Researcher: The target is an Hpt domain-containing protein from Sphingomonadales: MALVRPSASSRRCAMQDVDQQRIAQLLTLLGEERLLALGEQFAAALRDLPTQPPAHIGEILHRLKGSAASLGFPGIAGHLAAAEIGDYQLPQLAGHADGIAPCLLAAIHEASRQR

The starting nanobody, numbered sequentially along its chain, is: QVQLVESGGGLVQAGGSLRLSCAASGRTFSISAMGWFRQAPGKEREIVGAILLNLDFPYYADSVRGRVTISRDYAQNTVYLQMNSLKPEDTAVYYCAAKASDNLEDFPSDGGYDYWGQGTQVTVSS

Here is the predicted structure of the unmutated complex.
Amino acid sequence: MALVRPSASSRRCAMQDVDQQRIAQLLTLLGEERLLALGEQFAAALRDLPTQPPAHIGEILHRLKGSAASLGFPGIAGHLAAAEIGDYQLPQLAGHADGIAPCLLAAIHEASRQR
Amino acid sequence: QVQLVESGGGLVQAGGSLRLSCAASGRTFSISAMGWFRQAPGKEREIVGAILLNLDFPYYADSVRGRVTISRDYAQNTVYLQMNSLKPEDTAVYYCAAKASDNLEDFPSDGGYDYWGQGTQVTVSS
Repeated sequence: MALVRPSASSRRCAMQDVDQQRIAQLLTLLGEERLLALGEQFAAALRDLPTQPPAHIGEILHRLKGSAASLGFPGIAGHLAAAEIGDYQLPQLAGHADGIAPCLLAAIHEASRQR
Repeated sequence: QVQLVESGGGLVQAGGSLRLSCAASGRTFSISAMGWFRQAPGKEREIVGAILLNLDFPYYADSVRGRVTISRDYAQNTVYLQMNSLKPEDTAVYYCAAKASDNLEDFPSDGGYDYWGQGTQVTVSS
């Protein structure tokens, strides 16, 4: 019995403010497979935010803010910064998780076309 | 301005293990990566491995792949290099380095790193 799942290419990037140059640099350094794996780790961490203990949430938000900027998602980094001071809701942050992989794939495809 | 101090070097038998430490102090908030380089006598300095701090992602050179692990202690601004299955060819001065620039094009090059420790000798005897 074969597993059937939608391919990542069937979803489209809806995010603004994806840092194409950063993602192209990461693609060169890490390759596609490892870059997508980092994206999936980051997406999972976003999904888990509403379930984190309140005592740990500030540290987690701060760490994820750095991760978001470094992975090429400065818009999400801004939302994480707002969440650190209570100006952005954790479920709304978690709602961005599903967009990470499609946006990385789109940026990877764009970087590959320019080569 | 960042200061880096290596420790943990020494003499070890082939097949043995060693753990190097690099403690960072000063303005460490601007560092994007920390890594380990080595220089054997008569050879050019080469990367051993490094960690992208904001992604917590380790990178390892092919010459040491499977034998080394980089880890960090966030509370003490310290990065560790665990080396296993050591060979005489691993004999070198090992340097800790820190990268201030977030440009990744020069990540594996020693020219991409802005701060350097004084080095610690690792000697692997047969």

Modeller: The structures are predicted, and every binding outcome is computed from their interfaces rather than measured.

Researcher: Quick check on p.Glu105Asn in the binder's CDR3: predicted gain, loss or wash?

Modeller: A wash. Glu105 has no steady contact, while the shorter, neutral Asn rests against target Gln25. That touch apparently adds little, and the parent sequence stays.

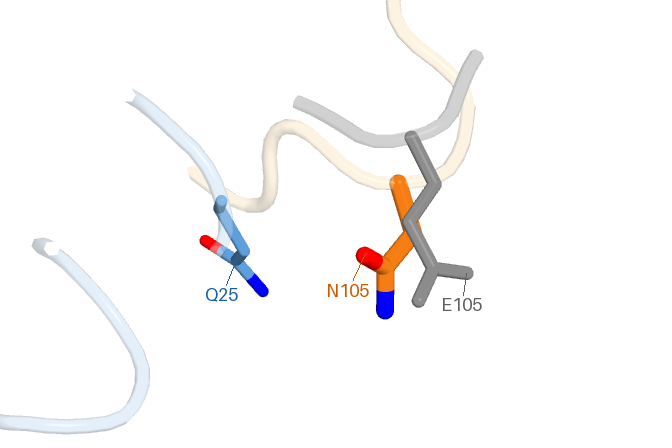
The p.Glu105Asn site beside target Gln25, with the old side chain gray, the new one orange and target residues blue. In every panel, a dashed line is a polar contact in that particular model; the text goes by what most predictions agree on, which may be fewer bonds.

Researcher: What's the predicted verdict on p.Ile31Thr in CDR1 with p.Pro108Arg in CDR3?

Modeller: Unfavorable: weaker binding, so both are dropped. Neither position holds the target before or after, but binder Leu104 loses contact with target Arg22 and Leu26. Removing a rigid proline may unsettle CDR3, though the mutations aren't separated.

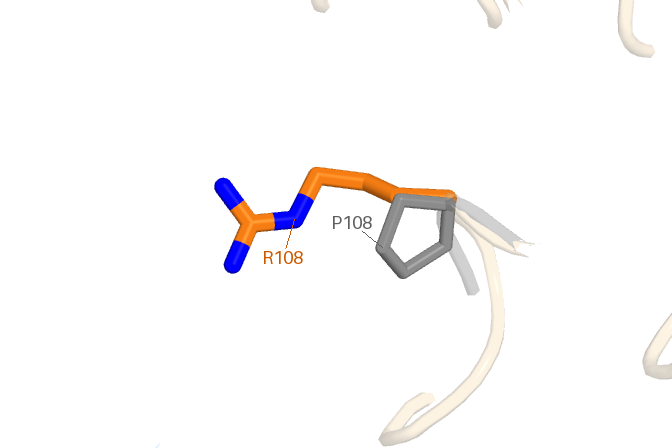
The p.Pro108Arg site, with the old binder laid onto the new pose and no target residue close enough to draw.

Researcher: Would a mutant with p.Asn54Asp in CDR2 and p.Phe107Leu in CDR3 be expected to bind better or worse than the parent sequence?

Modeller: Better, and both carry forward. Like Asn, Asp54 lies against target Gly66 and hydrogen-bonds to Ser67 and Ser70. Leu107 keeps the contact Phe makes with target Leu29. Elsewhere, binder Leu55 gains a backbone hydrogen bond to target Gln41 and binder Pro108 reaches target Leu29, while binder Asn103 loses its bond to target Gln25. The loops may settle more snugly, but neither mutation can be credited alone.

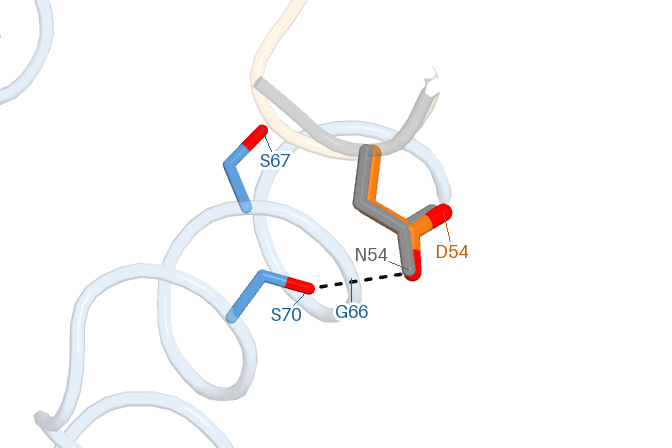
The p.Asn54Asp site with target Gly66, Ser67 and Ser70.

Researcher: Tell me whether p.Tyr59Leu in CDR2 with p.Leu107Tyr leaves predicted binding better or worse.

Modeller: Far worse, so the parent sequence stands. Binder Tyr59 covers target Leu29 and Leu30, and binder Leu107 also meets Leu29. The mutant has no reliable placement, so I can only suspect that reshaping both side chains spoils the fit to this hydrophobic patch.

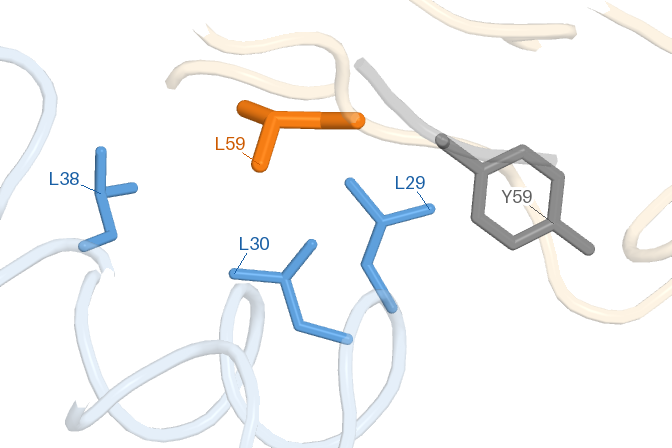
The p.Tyr59Leu site with target Leu29, Leu30 and Leu38.

Researcher: If we make p.Asp56Ala and p.Pro58Leu in CDR2, do we lose predicted affinity?

Modeller: Yes, it falls sharply, and neither is kept. Binder Asp56 only grazes target Gln41, and binder Pro58 only grazes target Leu30, yet the mutant's position becomes uncertain. Such light contacts don't explain the loss; these residues may instead shape the loop.

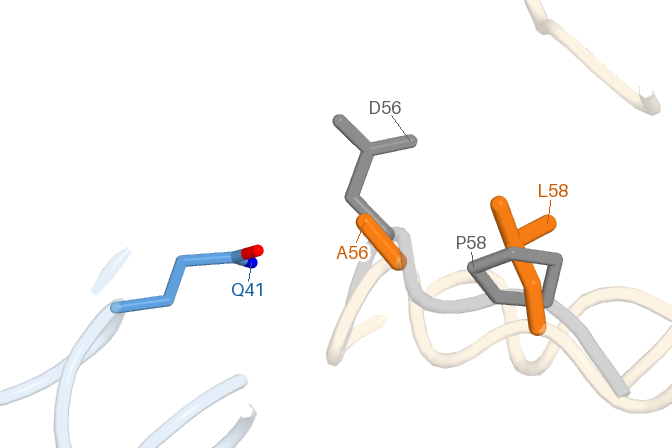
The p.Asp56Ala and p.Pro58Leu sites near target Gln41, with the mutant laid onto the earlier pose.

Researcher: Can you assess whether p.Asp54Asn with p.Leu55Phe, both in CDR2, makes a better or worse binder?

Modeller: A far worse one, by prediction, so we discard it. Binder Leu55 nestles among target Leu38, Ser67, Ser70 and Leu71. Phe reaches target Phe42 but gives up Ser70 and Leu71. Binder Asn54 shifts from target Gly66 and Ser70 toward Arg63, and binder Leu104 loses target Arg22 and Gln25. Since the starting design accommodates Asn54, I suspect the bulky ring displaces the binder.

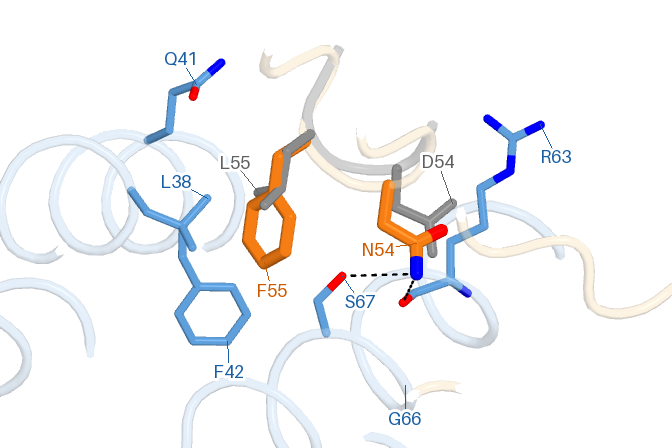
The p.Leu55Phe and p.Asp54Asn sites with target Leu38, Gln41, Phe42, Arg63, Gly66 and Ser67, the old binder laid onto the new pose.

Researcher: Quick check on p.Leu104Asp in CDR3: predicted gain, loss or wash?

Modeller: A large loss, so Leu stays. It sits against target Arg22, Gln25 and Leu26, and with Asp the complex has no dependable arrangement. An acid might seem to suit Arg22, but the site probably needs a nonpolar group against the leucine and the hydrocarbon stems of its neighbors.

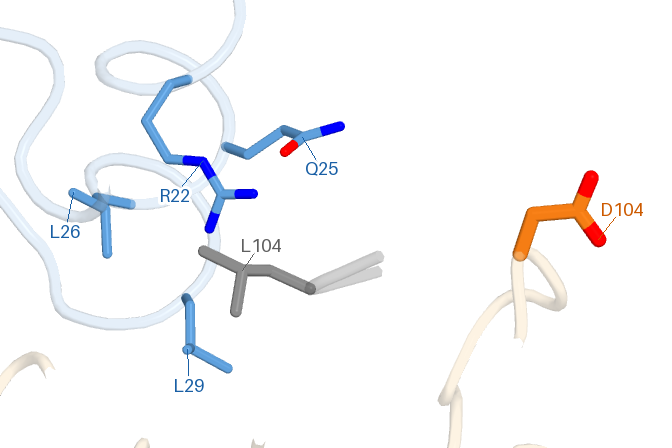
The p.Leu104Asp site with target Arg22, Gln25, Leu26 and Leu29, the mutant laid onto the earlier pose.

Researcher: What's the predicted verdict on p.Phe57Glu in CDR2 with p.Leu104Arg?

Modeller: Unfavorable: much weaker binding, and the pair is dropped. Glu57 keeps the contacts Phe makes with target Leu30, Arg34 and Leu38, adding a salt bridge to Arg34. Arg104 finds a salt bridge to target Asp19 and hydrogen bonds to Gln21 and Gln25, but abandons Arg22 and Leu26. Binder Asp102 also loses its backbone bond to target Arg22. The new polar links apparently don't repay what is lost.

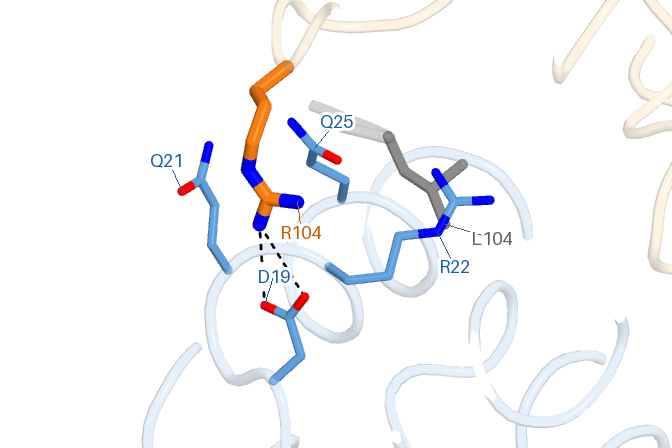
The p.Leu104Arg site with target Asp19, Gln21, Arg22 and Gln25, the old binder laid onto the new pose.

Researcher: Would the p.Tyr59Phe and p.Leu107Thr mutant be expected to bind better or worse than the parent sequence?

Modeller: Far worse, so nothing changes. Both original side chains meet target Leu29, and the mutant can't be placed with confidence. Phe removes only a hydroxyl, while Thr is shorter and more polar than Leu. Poorer coverage of that target leucine is plausible, but either mutation could be responsible.

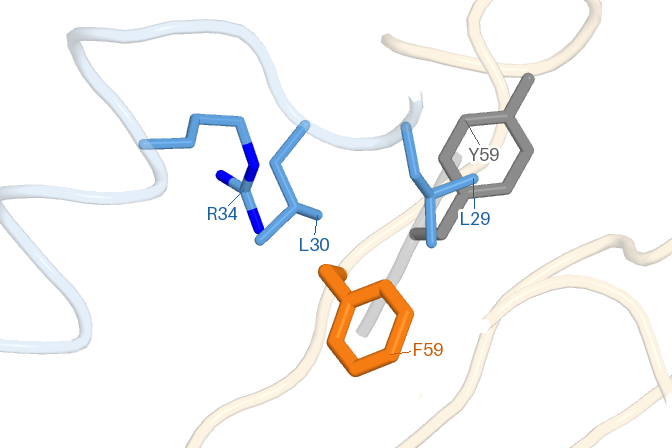
The p.Tyr59Phe site with target Leu29, Leu30 and Arg34.

Researcher: Tell me whether p.Tyr59Lys with p.Leu104Glu leaves predicted binding better or worse.

Modeller: Far worse, with no trustworthy pose, and both are discarded. Charges replace the binder side chains covering target Leu29 and Leu30 at one site and Arg22, Gln25 and Leu26 at the other. Glu104 may repeat the problem of Asp104, so this says little about Lys59.

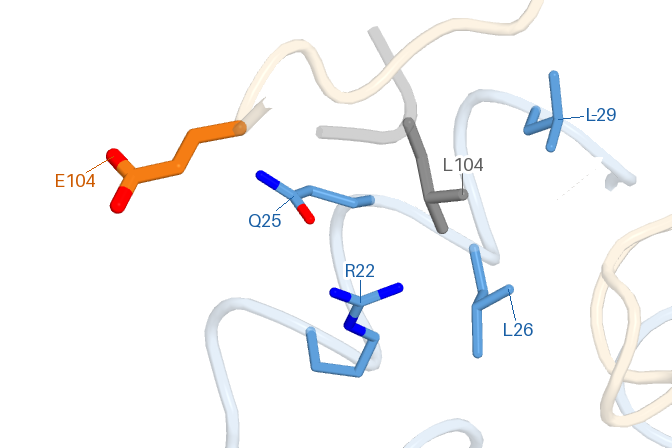
The p.Leu104Glu site with target Arg22, Gln25, Leu26 and Leu29, the mutant laid onto the earlier pose.

Researcher: If we make p.Asp56Ser and p.Phe57Leu, do we lose predicted affinity?

Modeller: Yes, a great deal, so the parent sequence stays. Leu57 keeps target Leu30 but misses Arg34 and Leu38, and Ser56 loses the faint touch on target Gln41. Binder Asn103 regains its bond to target Gln25, but the contacts gained earlier by binder Leu55 and Pro108 disappear. CDR2 seems to lose part of its grip, through either mutation or both.

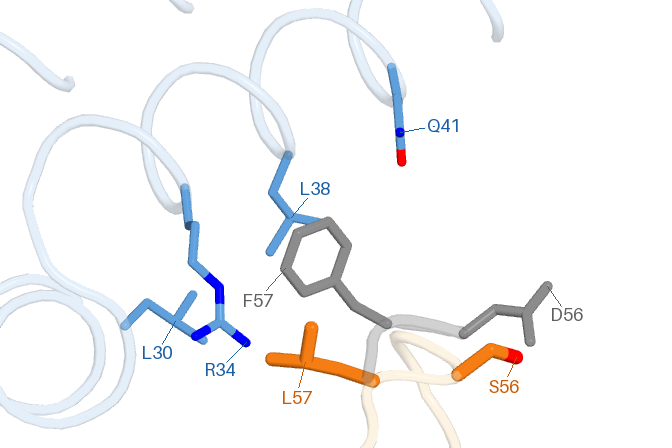
The p.Phe57Leu and p.Asp56Ser sites with target Leu30, Arg34, Leu38 and Gln41.

Researcher: Can you assess whether p.Phe57Glu alone makes a better or worse binder?

Modeller: A better one, by prediction, and it joins the parent sequence. The stem of Glu57 still lies against target Leu30 and Leu38, while its carboxylate forms a salt bridge with Arg34. That pairing apparently outweighs binder Leu55 losing target Leu38 and Gln41, and binder Tyr74 losing target Arg63. It also points to Arg104 as the trouble in the earlier double mutant.

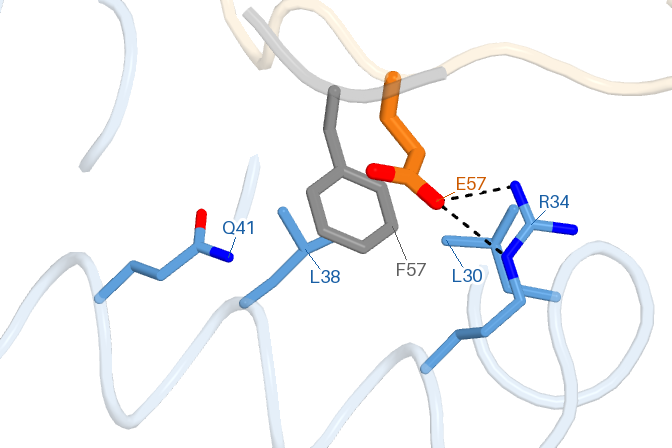
The p.Phe57Glu site with target Leu30, Arg34, Leu38 and Gln41.

Researcher: Quick check on p.Asp54Thr with p.Leu107Phe: predicted gain, loss or wash?

Modeller: A large loss, and neither carries forward. Thr54 keeps the contacts with target Gly66, Ser67 and Ser70, and Phe107 still meets target Leu29. Binder Glu57 leans onto target Arg34, but binder Pro58 loses its backbone bond to that residue and binder Leu104 loses target Gln25. These shifts don't readily explain so large a drop.

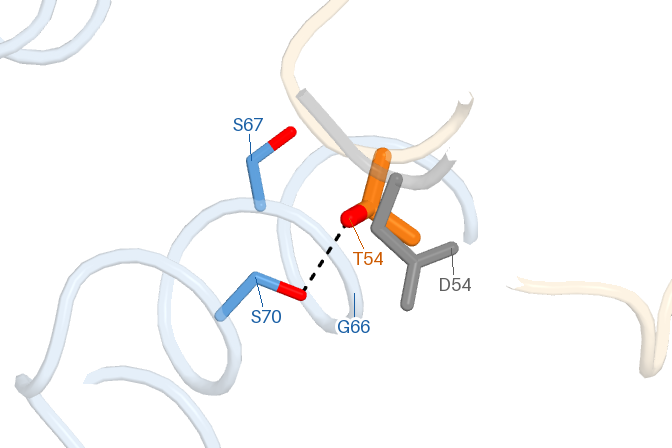
The p.Asp54Thr site with target Gly66, Ser67 and Ser70.

Researcher: What's the predicted verdict on p.Asp54Leu with p.Tyr59Asp?

Modeller: Unfavorable: much weaker binding and no settled pose, so both go. Leu54 has no side-chain group to hydrogen-bond with the target's serines, and Asp59 puts a charge where a ring meets target Leu29. Either mismatch could matter.

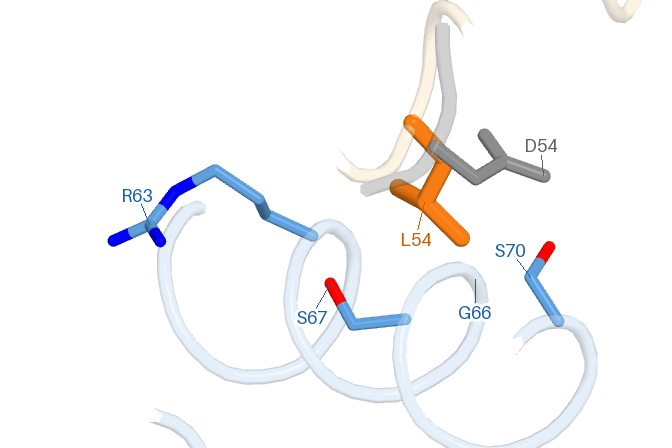
The p.Asp54Leu site with target Arg63, Gly66, Ser67 and Ser70, the mutant laid onto the earlier pose.

Researcher: Would the p.Glu57Ile and p.Tyr59Phe mutant be expected to bind better or worse than the parent sequence?

Modeller: Far worse, so we keep neither. Ile57 touches target Leu30 and Arg34 but loses Leu38 and the salt bridge, while Phe59 retains target Leu29. That suggests position 57, although Phe59 appears in another poor mutant and can't be cleared.

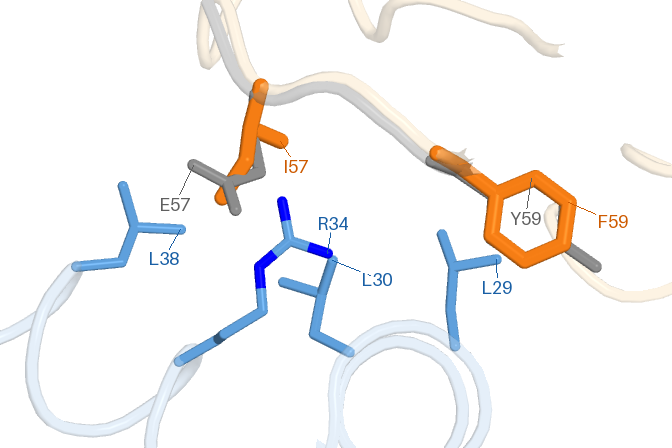
The p.Glu57Ile and p.Tyr59Phe sites with target Leu29, Leu30, Arg34 and Leu38.

Researcher: Tell me whether p.Tyr59Leu alone leaves predicted binding better or worse.

Modeller: Neither; it looks about equal, and Tyr stays. Leu59 keeps target Leu29 and adds Leu30, so a ring seems unnecessary here. That casts suspicion on Tyr107 in the earlier pairing, although the parent sequence has since changed.

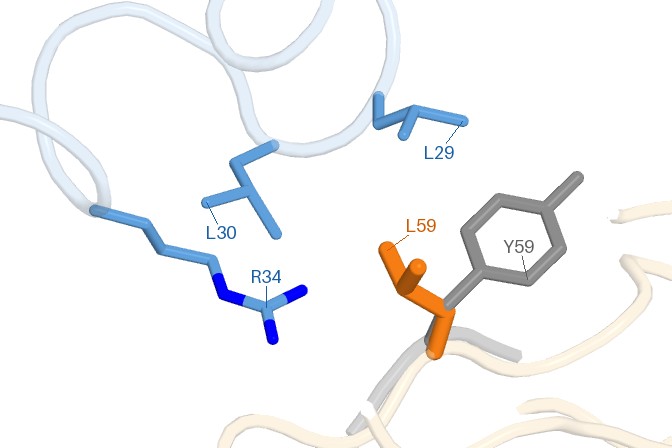
The p.Tyr59Leu site with target Leu29, Leu30 and Arg34.

Researcher: If we make p.Asp54Gln and p.Tyr59Arg, do we lose predicted affinity?

Modeller: No, it's about the same, and the parent sequence stands. Gln54 keeps target Gly66 and the backbone bond involving Ser67, but touches Ser70 without a hydrogen bond. Arg59 bonds to the backbone of target Leu29 and lies against Leu30. Binder Glu57 leans onto target Arg34, while binder Pro58 loses its bond there. These long polar side chains seem tolerated, at least together.

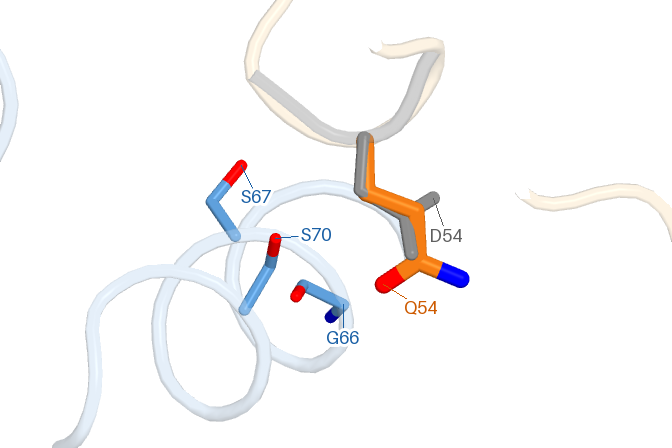
The p.Asp54Gln site with target Gly66, Ser67 and Ser70.

Researcher: Can you assess whether p.Ser32Glu in CDR1 with p.Leu53Trp in CDR2 makes a better or worse binder?

Modeller: A better one, by prediction, and both are kept. Ser32 has no steady contact, whereas Glu32 forms a salt bridge with target Arg22. Neither Leu nor Trp at 53 holds the target. Binder Tyr74 regains target Arg63 and binder Leu104 adds a backbone bond to target Gln25, while binder Asp54 loses its bond to target Ser70. The salt bridge is the most direct explanation, but Trp53 may contribute by repositioning the loop.

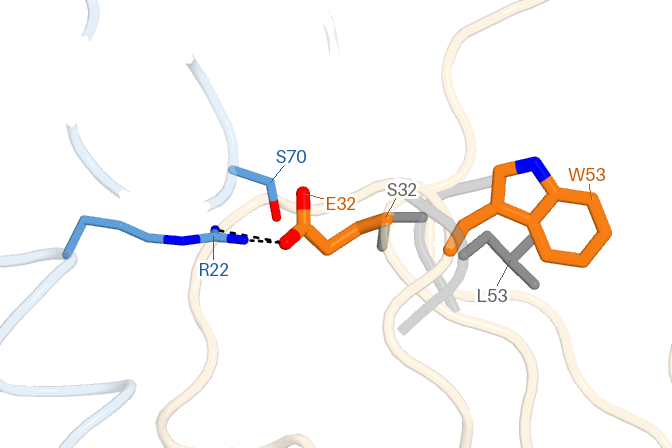
The p.Ser32Glu and p.Leu53Trp sites with target Arg22 and Ser70.

Researcher: Which design comes out best overall?

Modeller: The one carrying p.Ser32Glu, p.Leu53Trp, p.Asn54Asp, p.Phe57Glu and p.Phe107Leu. It has a confidently modelled interface and is predicted to bind far better than the start: QVQLVESGGGLVQAGGSLRLSCAASGRTFSIEAMGWFRQAPGKEREIVGAILWDLDEPYYADSVRGRVTISRDYAQNTVYLQMNSLKPEDTAVYYCAAKASDNLEDLPSDGGYDYWGQGTQVTVSS

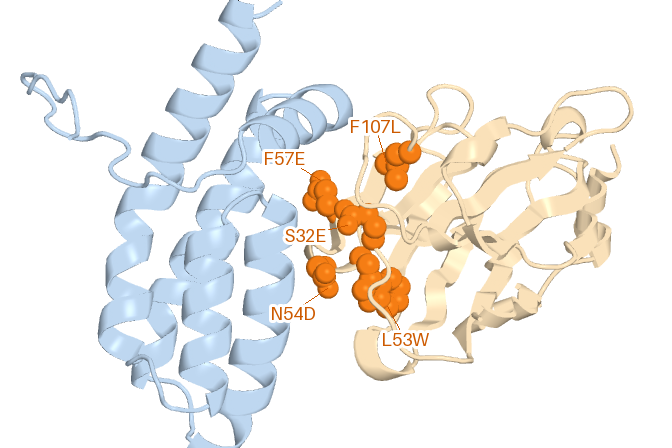
The final complex, with the target pale blue, the binder pale orange and side chains differing from the start as orange spheres.

Researcher: What does this target want from a binder?

Modeller: The predictions favor nonpolar cover for its helical leucines and acids beside its arginines. Binder Leu104 covers target Arg22, Gln25, Leu26 and Leu29, binder Leu107 meets Leu29, and binder Leu55 fits among target Leu26, Ser67, Ser70 and Leu71. Binder Glu57 pairs with target Arg34 while retaining nonpolar contact, and binder Glu32 pairs with target Arg22, though its benefit isn't isolated from Trp53.

Binder position 54, facing target Gly66 and Ser67, appears to suit Asp or Gln, and position 59 accepts Tyr, Leu or, alongside Gln54, Arg.

The predictions most clearly disfavor a charge at binder position 104. With less certainty, because the mutations come in pairs, they also argue against Phe at 55, Leu or Ile at 57, Thr or Leu at 54, and replacing Leu107, Asp56 or the prolines at 58 and 108.